# Reading an interface one replacement at a time: a nanobody on 7,8-dihydroneopterin aldolase

The target is 7,8-dihydroneopterin aldolase, an enzyme of folate biosynthesis, here from an Acidobacteriota bacterium. The binder is a nanobody, a single antibody domain that reads its target mainly through three loops, CDR1, CDR2 and CDR3. Structures and rankings alike are computed, taken from a model's own judgment of the interface; nothing here is measured.

Target sequence: MTDRIIVSGIRFHARHGATRLEREIGVRYFVSVEMEKDLHTSMASDSLEDTVDYAKVHQVVLEVARSEPFYLLETLAGEVAGRLLANFPILAVHVEIRKETPVLDGIVDWVGVKIERRQGDKIPLRGEPS

Starting binder sequence: QVQLQESGGGLVQAGGSLRLSCTYSGQTSSIYAMGWFRQAPGKERETVATITGYYGNTQYADAVKGRFTISRDNAKDTVYLEMNSLKPEDTAVYYCASATYLRGRGEYDNWGQGTQVTVSS

Computed backbone of the complex, before any changes:
Amino acid sequence: MTDRIIVSGIRFHARHGATRLEREIGVRYFVSVEMEKDLHTSMASDSLEDTVDYAKVHQVVLEVARSEPFYLLETLAGEVAGRLLANFPILAVHVEIRKETPVLDGIVDWVGVKIERRQGDKIPLRGEPS
Amino acid sequence: QVQLQESGGGLVQAGGSLRLSCTYSGQTSSIYAMGWFRQAPGKERETVATITGYYGNTQYADAVKGRFTISRDNAKDTVYLEMNSLKPEDTAVYYCASATYLRGRGEYDNWGQGTQVTVSS
Repeated sequence: MTDRIIVSGIRFHARHGATRLEREIGVRYFVSVEMEKDLHTSMASDSLEDTVDYAKVHQVVLEVARSEPFYLLETLAGEVAGRLLANFPILAVHVEIRKETPVLDGIVDWVGVKIERRQGDKIPLRGEPS
Repeated sequence: QVQLQESGGGLVQAGGSLRLSCTYSGQTSSIYAMGWFRQAPGKERETVATITGYYGNTQYADAVKGRFTISRDNAKDTVYLEMNSLKPEDTAVYYCASATYLRGRGEYDNWGQGTQVTVSS
């Protein structure tokens, strides 16, 4: 069983979505992340240096949320997952994103996606001189 | 946006040493890689050293291997270039740059203003 660090229920207002109205007015979002990491070392050391600082994780999620707009929830979730894997020593990340009070014909509390991404392959780099 | 500021350049005699610093700020979670690049007068900009990903994988141009060391201090939001055994051929403007992560790729799209390194005989 893999240990996890969780940041649950990060809430923010942001201008993502496939419709122009969503991007002009913004919508309320809920984001939860769960990160797989072996916590044995930090359990013994009680040192922030040996774990994942969840304050920094929260900051990363908000930075992605405040970046250029994403049209699809899964694209936004994928960016959150990718940024977390790039910035923290984790084996995997589980991301849930909800768009609250979506504009649909009828009353729906939220629509959402859940994704999982694992620490993986090298990322291509471009713009590097010779 | 990511902001970069280089420092530490100057005049040094051949065989000498310098340490360049590059502080970064802003939306630093977008940074996937950092690098030092240089451009001598009349030459194209070239890669000197890069540091990539969370684990800090380093790569060096052949011309500087064994003499230069790139390192990163995440607590100070700073990347360093330790330059030893400097040669007149190392004379150039040295630039710090960062590669932004987006949708599974990185791109060097933020560049500092550069710092002059001059190595005299």

Residues are numbered sequentially along each chain, so the binder's numbers may differ from standard antibody schemes.

In its modelled pose, the starting design covers helical target residues from K56 to N87 and loop residues around S67–F70, F88–I90 and Q119–S130. In binder CDR1, S29 packs on target V60, hydrogen-bonds to E63 and R83, and makes a backbone hydrogen bond to N87, while Y32 rests on I123 and L125. In CDR2, Y54 pairs backbone to backbone with target A86 and covers N87, F88 and P89. In CDR3, Y101 lies on E79, G82 and I123, R103 packs on F70 and T75, and G106 and Y108 pair with the target's backbone near R126. Binder framework residues F37, R45, T47 and W111 gather around target P129.

Each variant below is compared with the parent, the best-ranked design up to that point. A variant that ranks higher becomes the next parent; otherwise its replacements are dropped.

## 1. Y101N in CDR3

What happens when the binder's large aromatic Y101 becomes a small, polar asparagine? The Y101N variant ranks higher, and it becomes the parent. Y101 packs on target E79, G82 and I123, whereas N101 only grazes E79, so its own contacts do not explain the gain. The whole pose shifts, however: binder T47 now packs on target G127 and P129, and its side chain hydrogen-bonds to the backbone of G127. In exchange, S29 loses V60, and F37 and R45 lose P129. Perhaps the smaller side chain lets the binder settle differently, though that is only an inference.

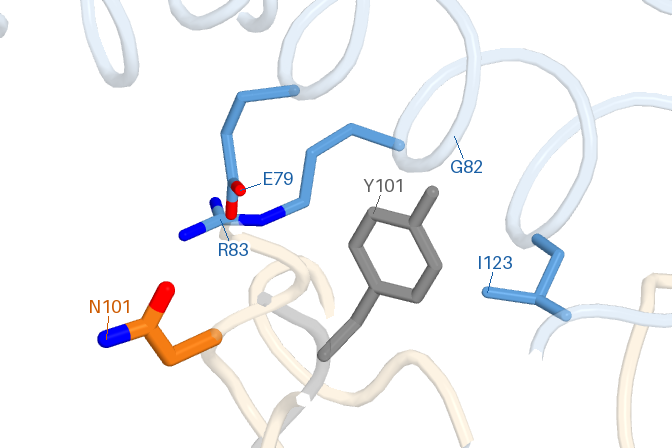
Close-up of Y101N, with the old side chain in gray, the new one in orange and target residues E79, G82, R83 and I123 in blue. Throughout, dashed lines are the polar contacts of just the one model drawn; only those that persist from model to model count as bonds in the text.

## 2. I31F in CDR1

Can a larger, aromatic side chain at binder position 31 find more to hold? The I31F variant ranks level with the parent, so I31 stays. I31 only brushes target A86, and F31 does little more, touching A86 and N87 lightly. Elsewhere, the side chain of binder R72 gains a hydrogen bond to the backbone of A86, while T47 loses its packing on G127 and E107 its packing on R126. These changes plausibly offset one another.

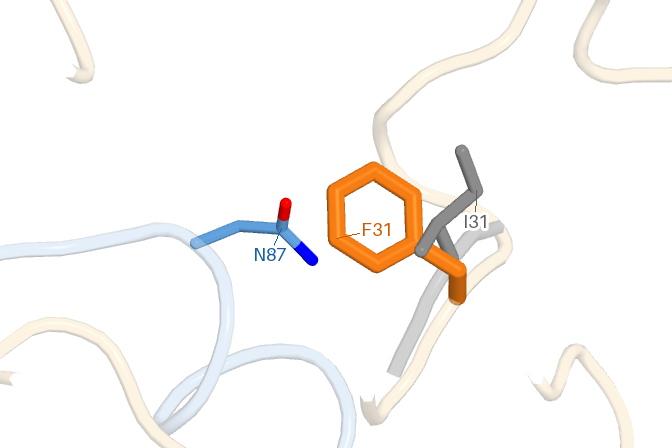
Close-up of I31F beside target residue N87.

## 3. Y32F in CDR1 with Y54D in CDR2

How does the design respond when Y32 loses its hydroxyl and, in the same variant, Y54 becomes a small acid? This pair ranks far lower than the parent, and neither replacement is kept. In the parent, Y32 packs on target I123 and L125. Y54 pairs backbone to backbone with L85, makes a backbone hydrogen bond to Q119, and packs on A86, N87, F88 and P89. The variant's placement is too uncertain to say which contacts survive. Aspartate's charge looks ill suited to the nonpolar part of that patch, but this variant alone cannot divide the blame.

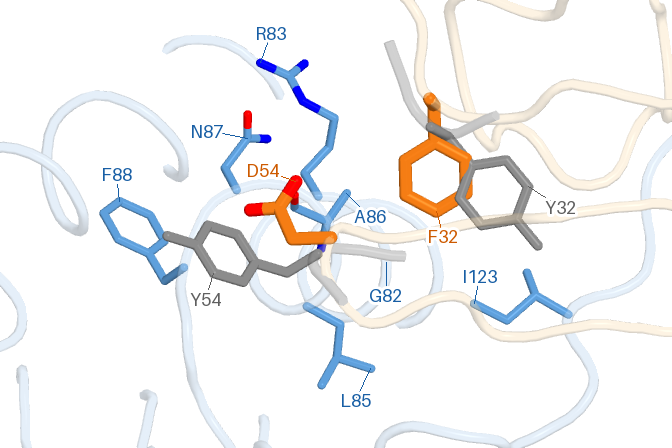
Close-up of Y54D and Y32F, with target residues G82, R83, L85, A86, N87, F88 and I123.

## 4. Y55R in CDR2

Would a long, positively charged side chain serve as well as the tyrosine at binder position 55? The Y55R variant ranks lower, and the parent keeps Y55. That tyrosine packs on target P89 and Q119, while R55 has no reliably modelled position. A likely reason is that arginine gives up an aromatic surface that suits proline.

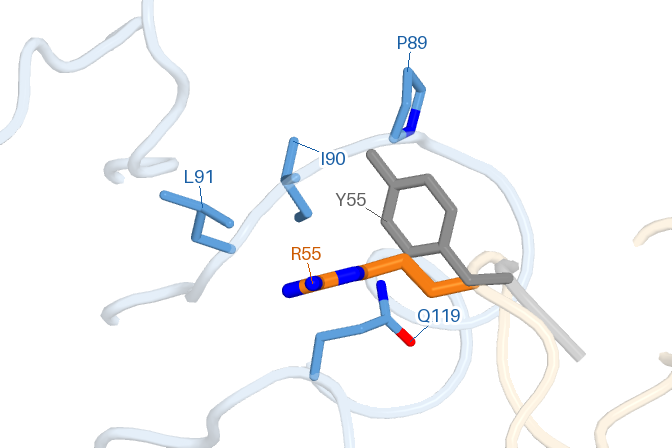
Close-up of Y55R, with target residues P89, I90, L91 and Q119.

## 5. S30W in CDR1

Is there room for a very large aromatic residue at binder position 30? The S30W variant is computed to be neither favorable nor unfavorable, and S30 remains. S30 just touches target R83; W30 packs on R83 and makes a backbone hydrogen bond to it. The local contact clearly grows, yet the ranking does not follow, and the contacts do not show why.

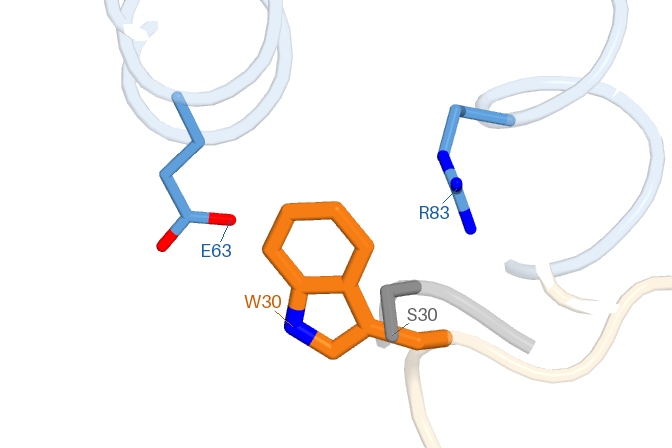
Close-up of S30W, with target residues E63 and R83.

## 6. Y54S in CDR2 with L102I in CDR3

What if Y54 shrinks to serine while L102 changes to its near twin, isoleucine? Together the two replacements rank far lower, and the parent is unchanged. Y54 has the broad contacts already described, from target L85 to P89 and at Q119. L102 makes a backbone hydrogen bond to target E79 and packs on E79 and G82. No dependable pose emerges for the variant. Serine removes the aromatic bulk, the larger chemical change of the two, but the effects are not separated.

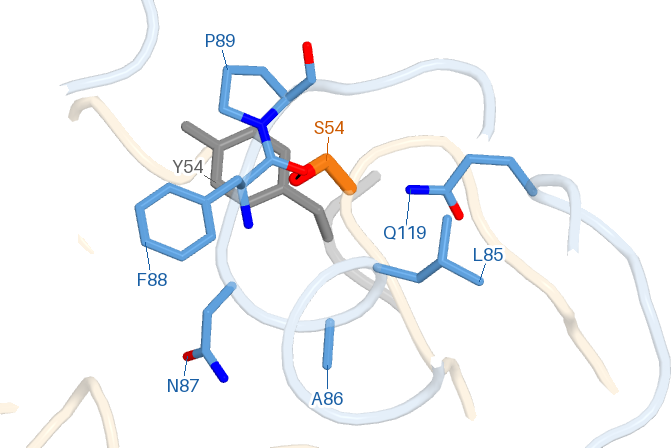
Close-up of Y54S, with target residues L85, A86, N87, F88, P89 and Q119.

## 7. I31M and A33V in CDR1

Do two modest nonpolar swaps in CDR1 matter? The I31M and A33V variant ranks lower, so both original residues stay. In the parent, I31 grazes target A86 and A33 grazes L125, which leaves little contact to lose. The new side chains are not confidently placed. The contacts do not account for the drop, nor do they show which replacement causes it.

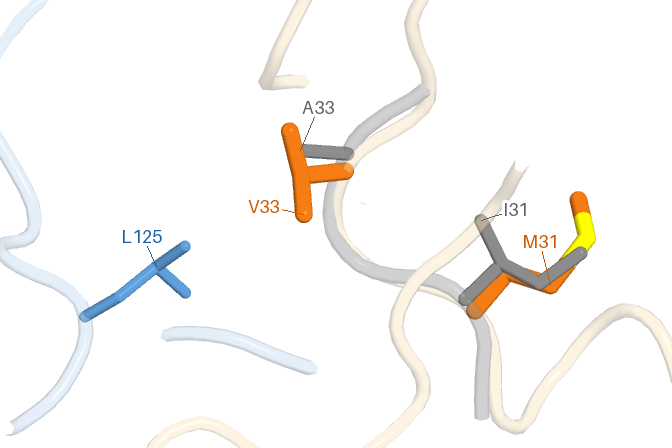
Close-up of I31M and A33V, with target residue L125.

## 8. Y55K in CDR2 with R103V in CDR3

What follows when Y55 becomes lysine and, alongside it, R103 gives up its charge for valine? The variant is computed to be strongly unfavorable and is set aside. Y55 packs on target P89 and Q119. The side chain of R103 hydrogen-bonds to the backbone of target E68 and P69 and packs on E68, F70 and T75. Valine's side chain cannot form hydrogen bonds, which is a plausible cost, but Y55K changes at the same time and the variant's pose is unclear.

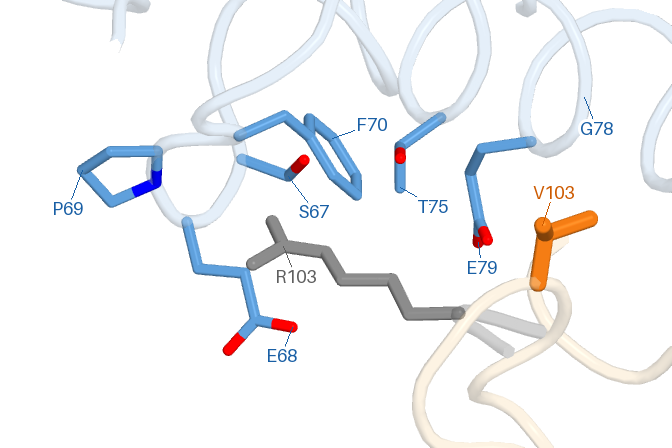
Close-up of R103V, with target residues S67, E68, P69, F70, T75, G78 and E79.

## 9. Y54D in CDR2

Is the aspartate at binder position 54 harmful by itself, with Y32 left alone? The Y54D variant ranks far lower, and the parent keeps Y54. This single replacement is therefore enough for a large predicted loss. In the parent, Y54 packs across target A86, N87, F88 and P89, beside its backbone bonds to L85 and Q119; the variant has no trustworthy pose. The likely problem is a small, charged side chain where an aromatic one covers largely nonpolar residues.

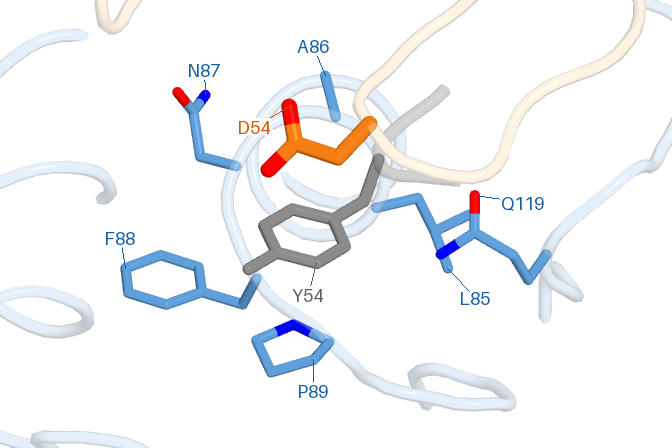
Close-up of Y54D laid onto the parent's pose, with target residues L85, A86, N87, F88, P89 and Q119.

## 10. R105S in CDR3

Does the binder need the positive charge at position 105, close to the target's own R126? The R105S variant ranks about even with the parent, and R105 stays. R105 lightly touches target P124, while S105 packs on R126. Removing a like charge may make that approach easier, but no gain in ranking appears.

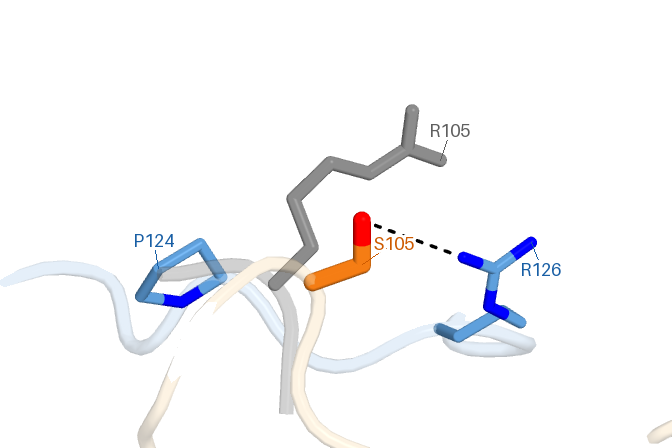
Close-up of R105S, with target residues P124 and R126.

## 11. S29Y and Y32V in CDR1

What if CDR1 gains a tyrosine at position 29 and gives one up at position 32? The S29Y and Y32V variant ranks far higher, and both replacements pass into the new parent. S29 hydrogen-bonds to target E63 and, through its backbone, to N87. Y29 keeps the backbone bond and packs on K56, V60, N87 and F88. Meanwhile, position 32 moves from packing on I123 and L125 to packing on R83.

Other binder residues shift too. I31 gains a backbone hydrogen bond to target N87, D62 pairs backbone to backbone with S130, and R72's side chain bonds to the backbone of A86. T50 loses E128, and A99 loses its packing on L125. The broad new surface of Y29 is a reasonable source of the gain, but the credit belongs to the pair.

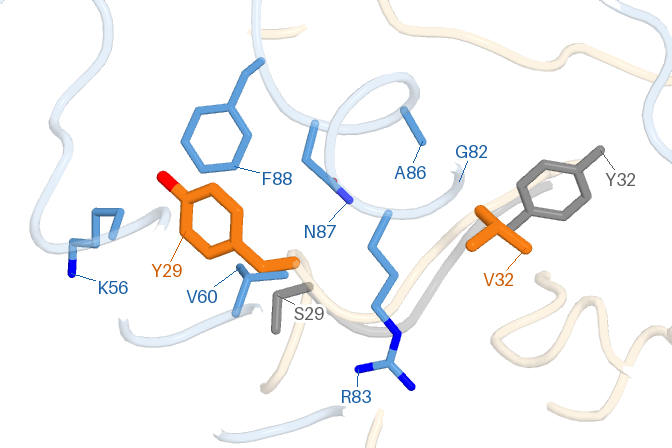
Close-up of S29Y and Y32V, with target residues K56, V60, G82, R83, A86, N87 and F88.

## 12. G53V in CDR2

Can the glycine at binder position 53 carry a side chain? The G53V variant ranks far lower, and G53 is retained. The glycine lies lightly against target L85, A86 and Q119, and with valine the pose is no longer confident. Crowding by the added bulk is a natural inference.

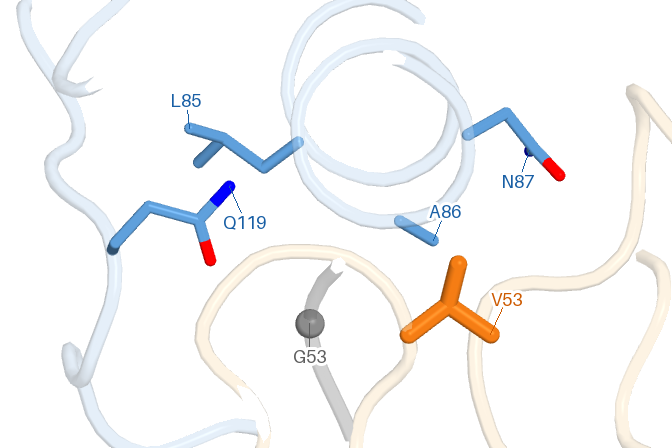
Close-up of G53V laid onto the parent's pose, with target residues L85, A86, N87 and Q119.

## 13. Y29F in CDR1

Does the new tyrosine at binder position 29 need its hydroxyl, or is the ring enough? The Y29F variant ranks far lower, so Y29 stays. Y29 packs on target K56, V60, N87 and F88 and makes a backbone hydrogen bond to N87. Phenylalanine keeps the ring but loses the polar group, and its pose is not settled. The prediction evidently depends on that hydroxyl, although no listed contact shows what it does.

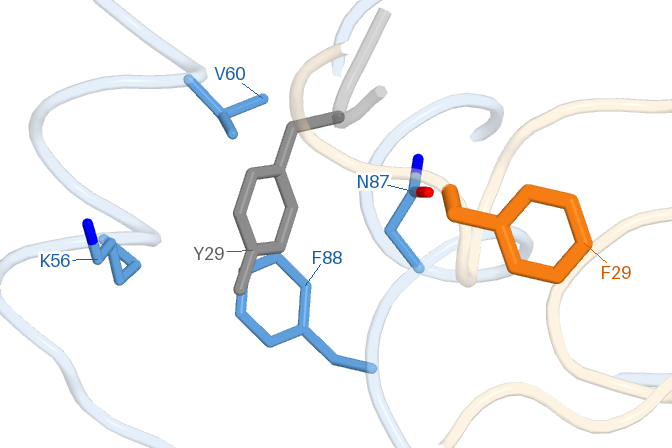
Close-up of Y29F laid onto the parent's pose, with target residues K56, V60, N87 and F88.

## 14. G53E in CDR2

If glycine 53 becomes a charged residue instead of a greasy one, does the answer change? The G53E variant also ranks far lower, and the glycine remains. The parent's light contacts with target L85, A86 and Q119 are the same as before, and glutamate cannot be placed with confidence. Valine and glutamate differ in polarity but both add bulk, which fits the idea of a tight spot.

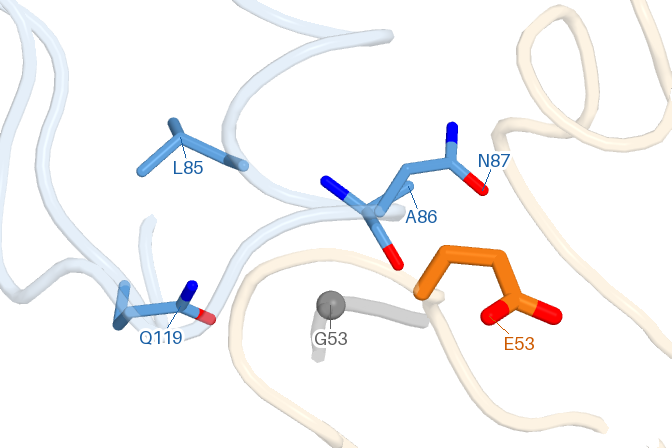
Close-up of G53E laid onto the parent's pose, with target residues L85, A86, N87 and Q119.

## 15. Y29R in CDR1 with T50I in CDR2

Could an arginine at position 29 reach the acidic target residue E63 and pay its way, while T50 turns nonpolar? This variant ranks lower, and neither replacement is carried forward. R29 does form a salt bridge with target E63 and keeps the backbone bond to N87, but it packs only on N87, losing K56, V60 and F88. T50 grazes target G127 and P129, while I50 has no steady contact. Binder I31, R72 and R105 also lose their contacts with N87, A86 and R126. One salt bridge may not repay the lost aromatic packing, though T50I could share the blame.

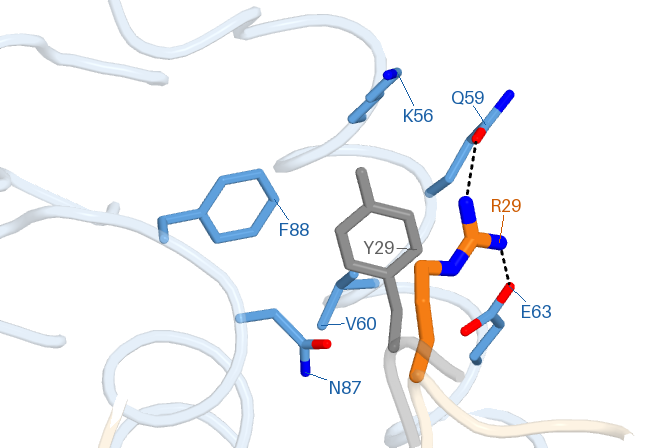
Close-up of Y29R, with target residues K56, Q59, V60, E63, N87 and F88.

## 16. A99V and Y108F in CDR3

What do two more nonpolar side chains do near target L125? The A99V and Y108F variant ranks higher, and both replacements are kept. V99 still only skims L125, as A99 does. Position 108 goes from grazing L125 and R126 to packing on L125. Binder A33 and T50 now pack on L125 as well, and V32 reaches G82. Against this, Y55's side chain loses a hydrogen bond to the backbone of P89, and R105 loses its packing on R126. Phenylalanine's nonpolar ring suits a leucine, but the two replacements are not tested apart.

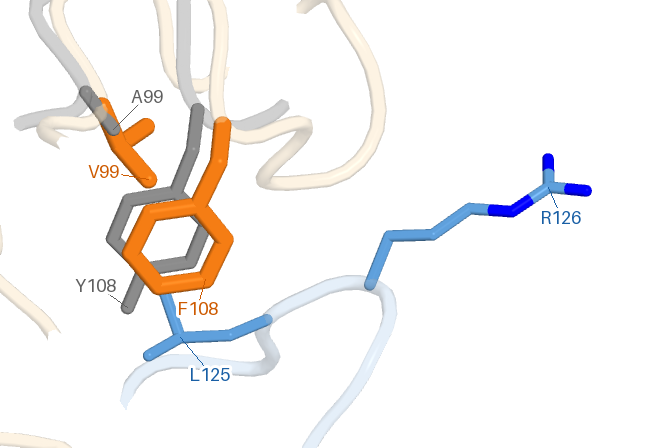
Close-up of Y108F and A99V, with target residues L125 and R126.

## The best design

This last variant is the best of the series and ranks far higher than the starting design. It carries five replacements: S29Y, Y32V, A99V, Y101N and Y108F. Its modelled interface is confident.

Final binder sequence: QVQLQESGGGLVQAGGSLRLSCTYSGQTYSIVAMGWFRQAPGKERETVATITGYYGNTQYADAVKGRFTISRDNAKDTVYLEMNSLKPEDTAVYYCASVTNLRGRGEFDNWGQGTQVTVSS

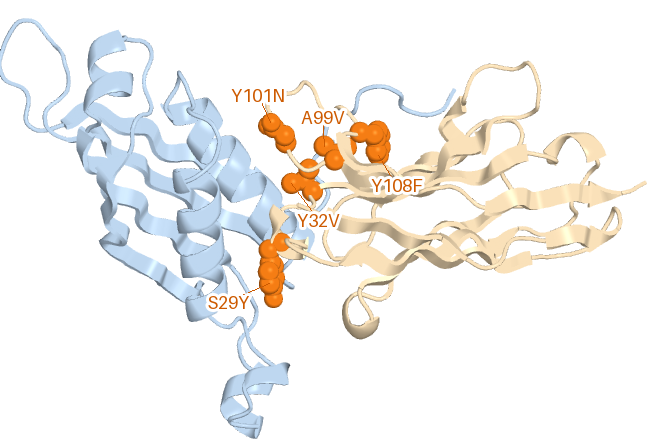
The whole final complex, with the target in pale blue, the binder in pale orange and the side chains that differ from the start as orange spheres.

## What this target wants from a binder

The predictions favor a tyrosine at binder position 29, laid over target V60, N87 and F88. Phenylalanine there ranks far lower, and arginine ranks lower in a variant that also changes T50. Both the ring and the hydroxyl seem worth keeping.

In CDR2, they favor aromatic residues at 54 and 55, facing the stretch from target A86 to P89 and Q119. Aspartate at 54 is strongly unfavorable by itself; serine there fails only in company with L102I. At 55, arginine alone ranks lower. Position 53 is best left as glycine, since both larger residues tried there rank far lower.

In CDR3, R103 is worth keeping for its side-chain bonds to the backbone of target E68 and P69, though its one replacement was tested together with Y55K. Around target L125, small or nonpolar side chains at 33, 99 and 108 accompany the best ranking, with F108 making the clearest new contact. Valine at 33 ranks lower alongside I31M, so more bulk is not always welcome.

Two cautions remain. Added contact is not a gain in itself: S30W packs on target R83 without ranking higher. A lost contact is not always a loss either: Y101N gives up most of its own and still ranks higher as the pose shifts. What the predictions favor is a well-settled whole, with aromatic cover over the A86–P89 stretch, nonpolar contact at L125, and no charge or bulk forced into the close-packed CDR2 contact.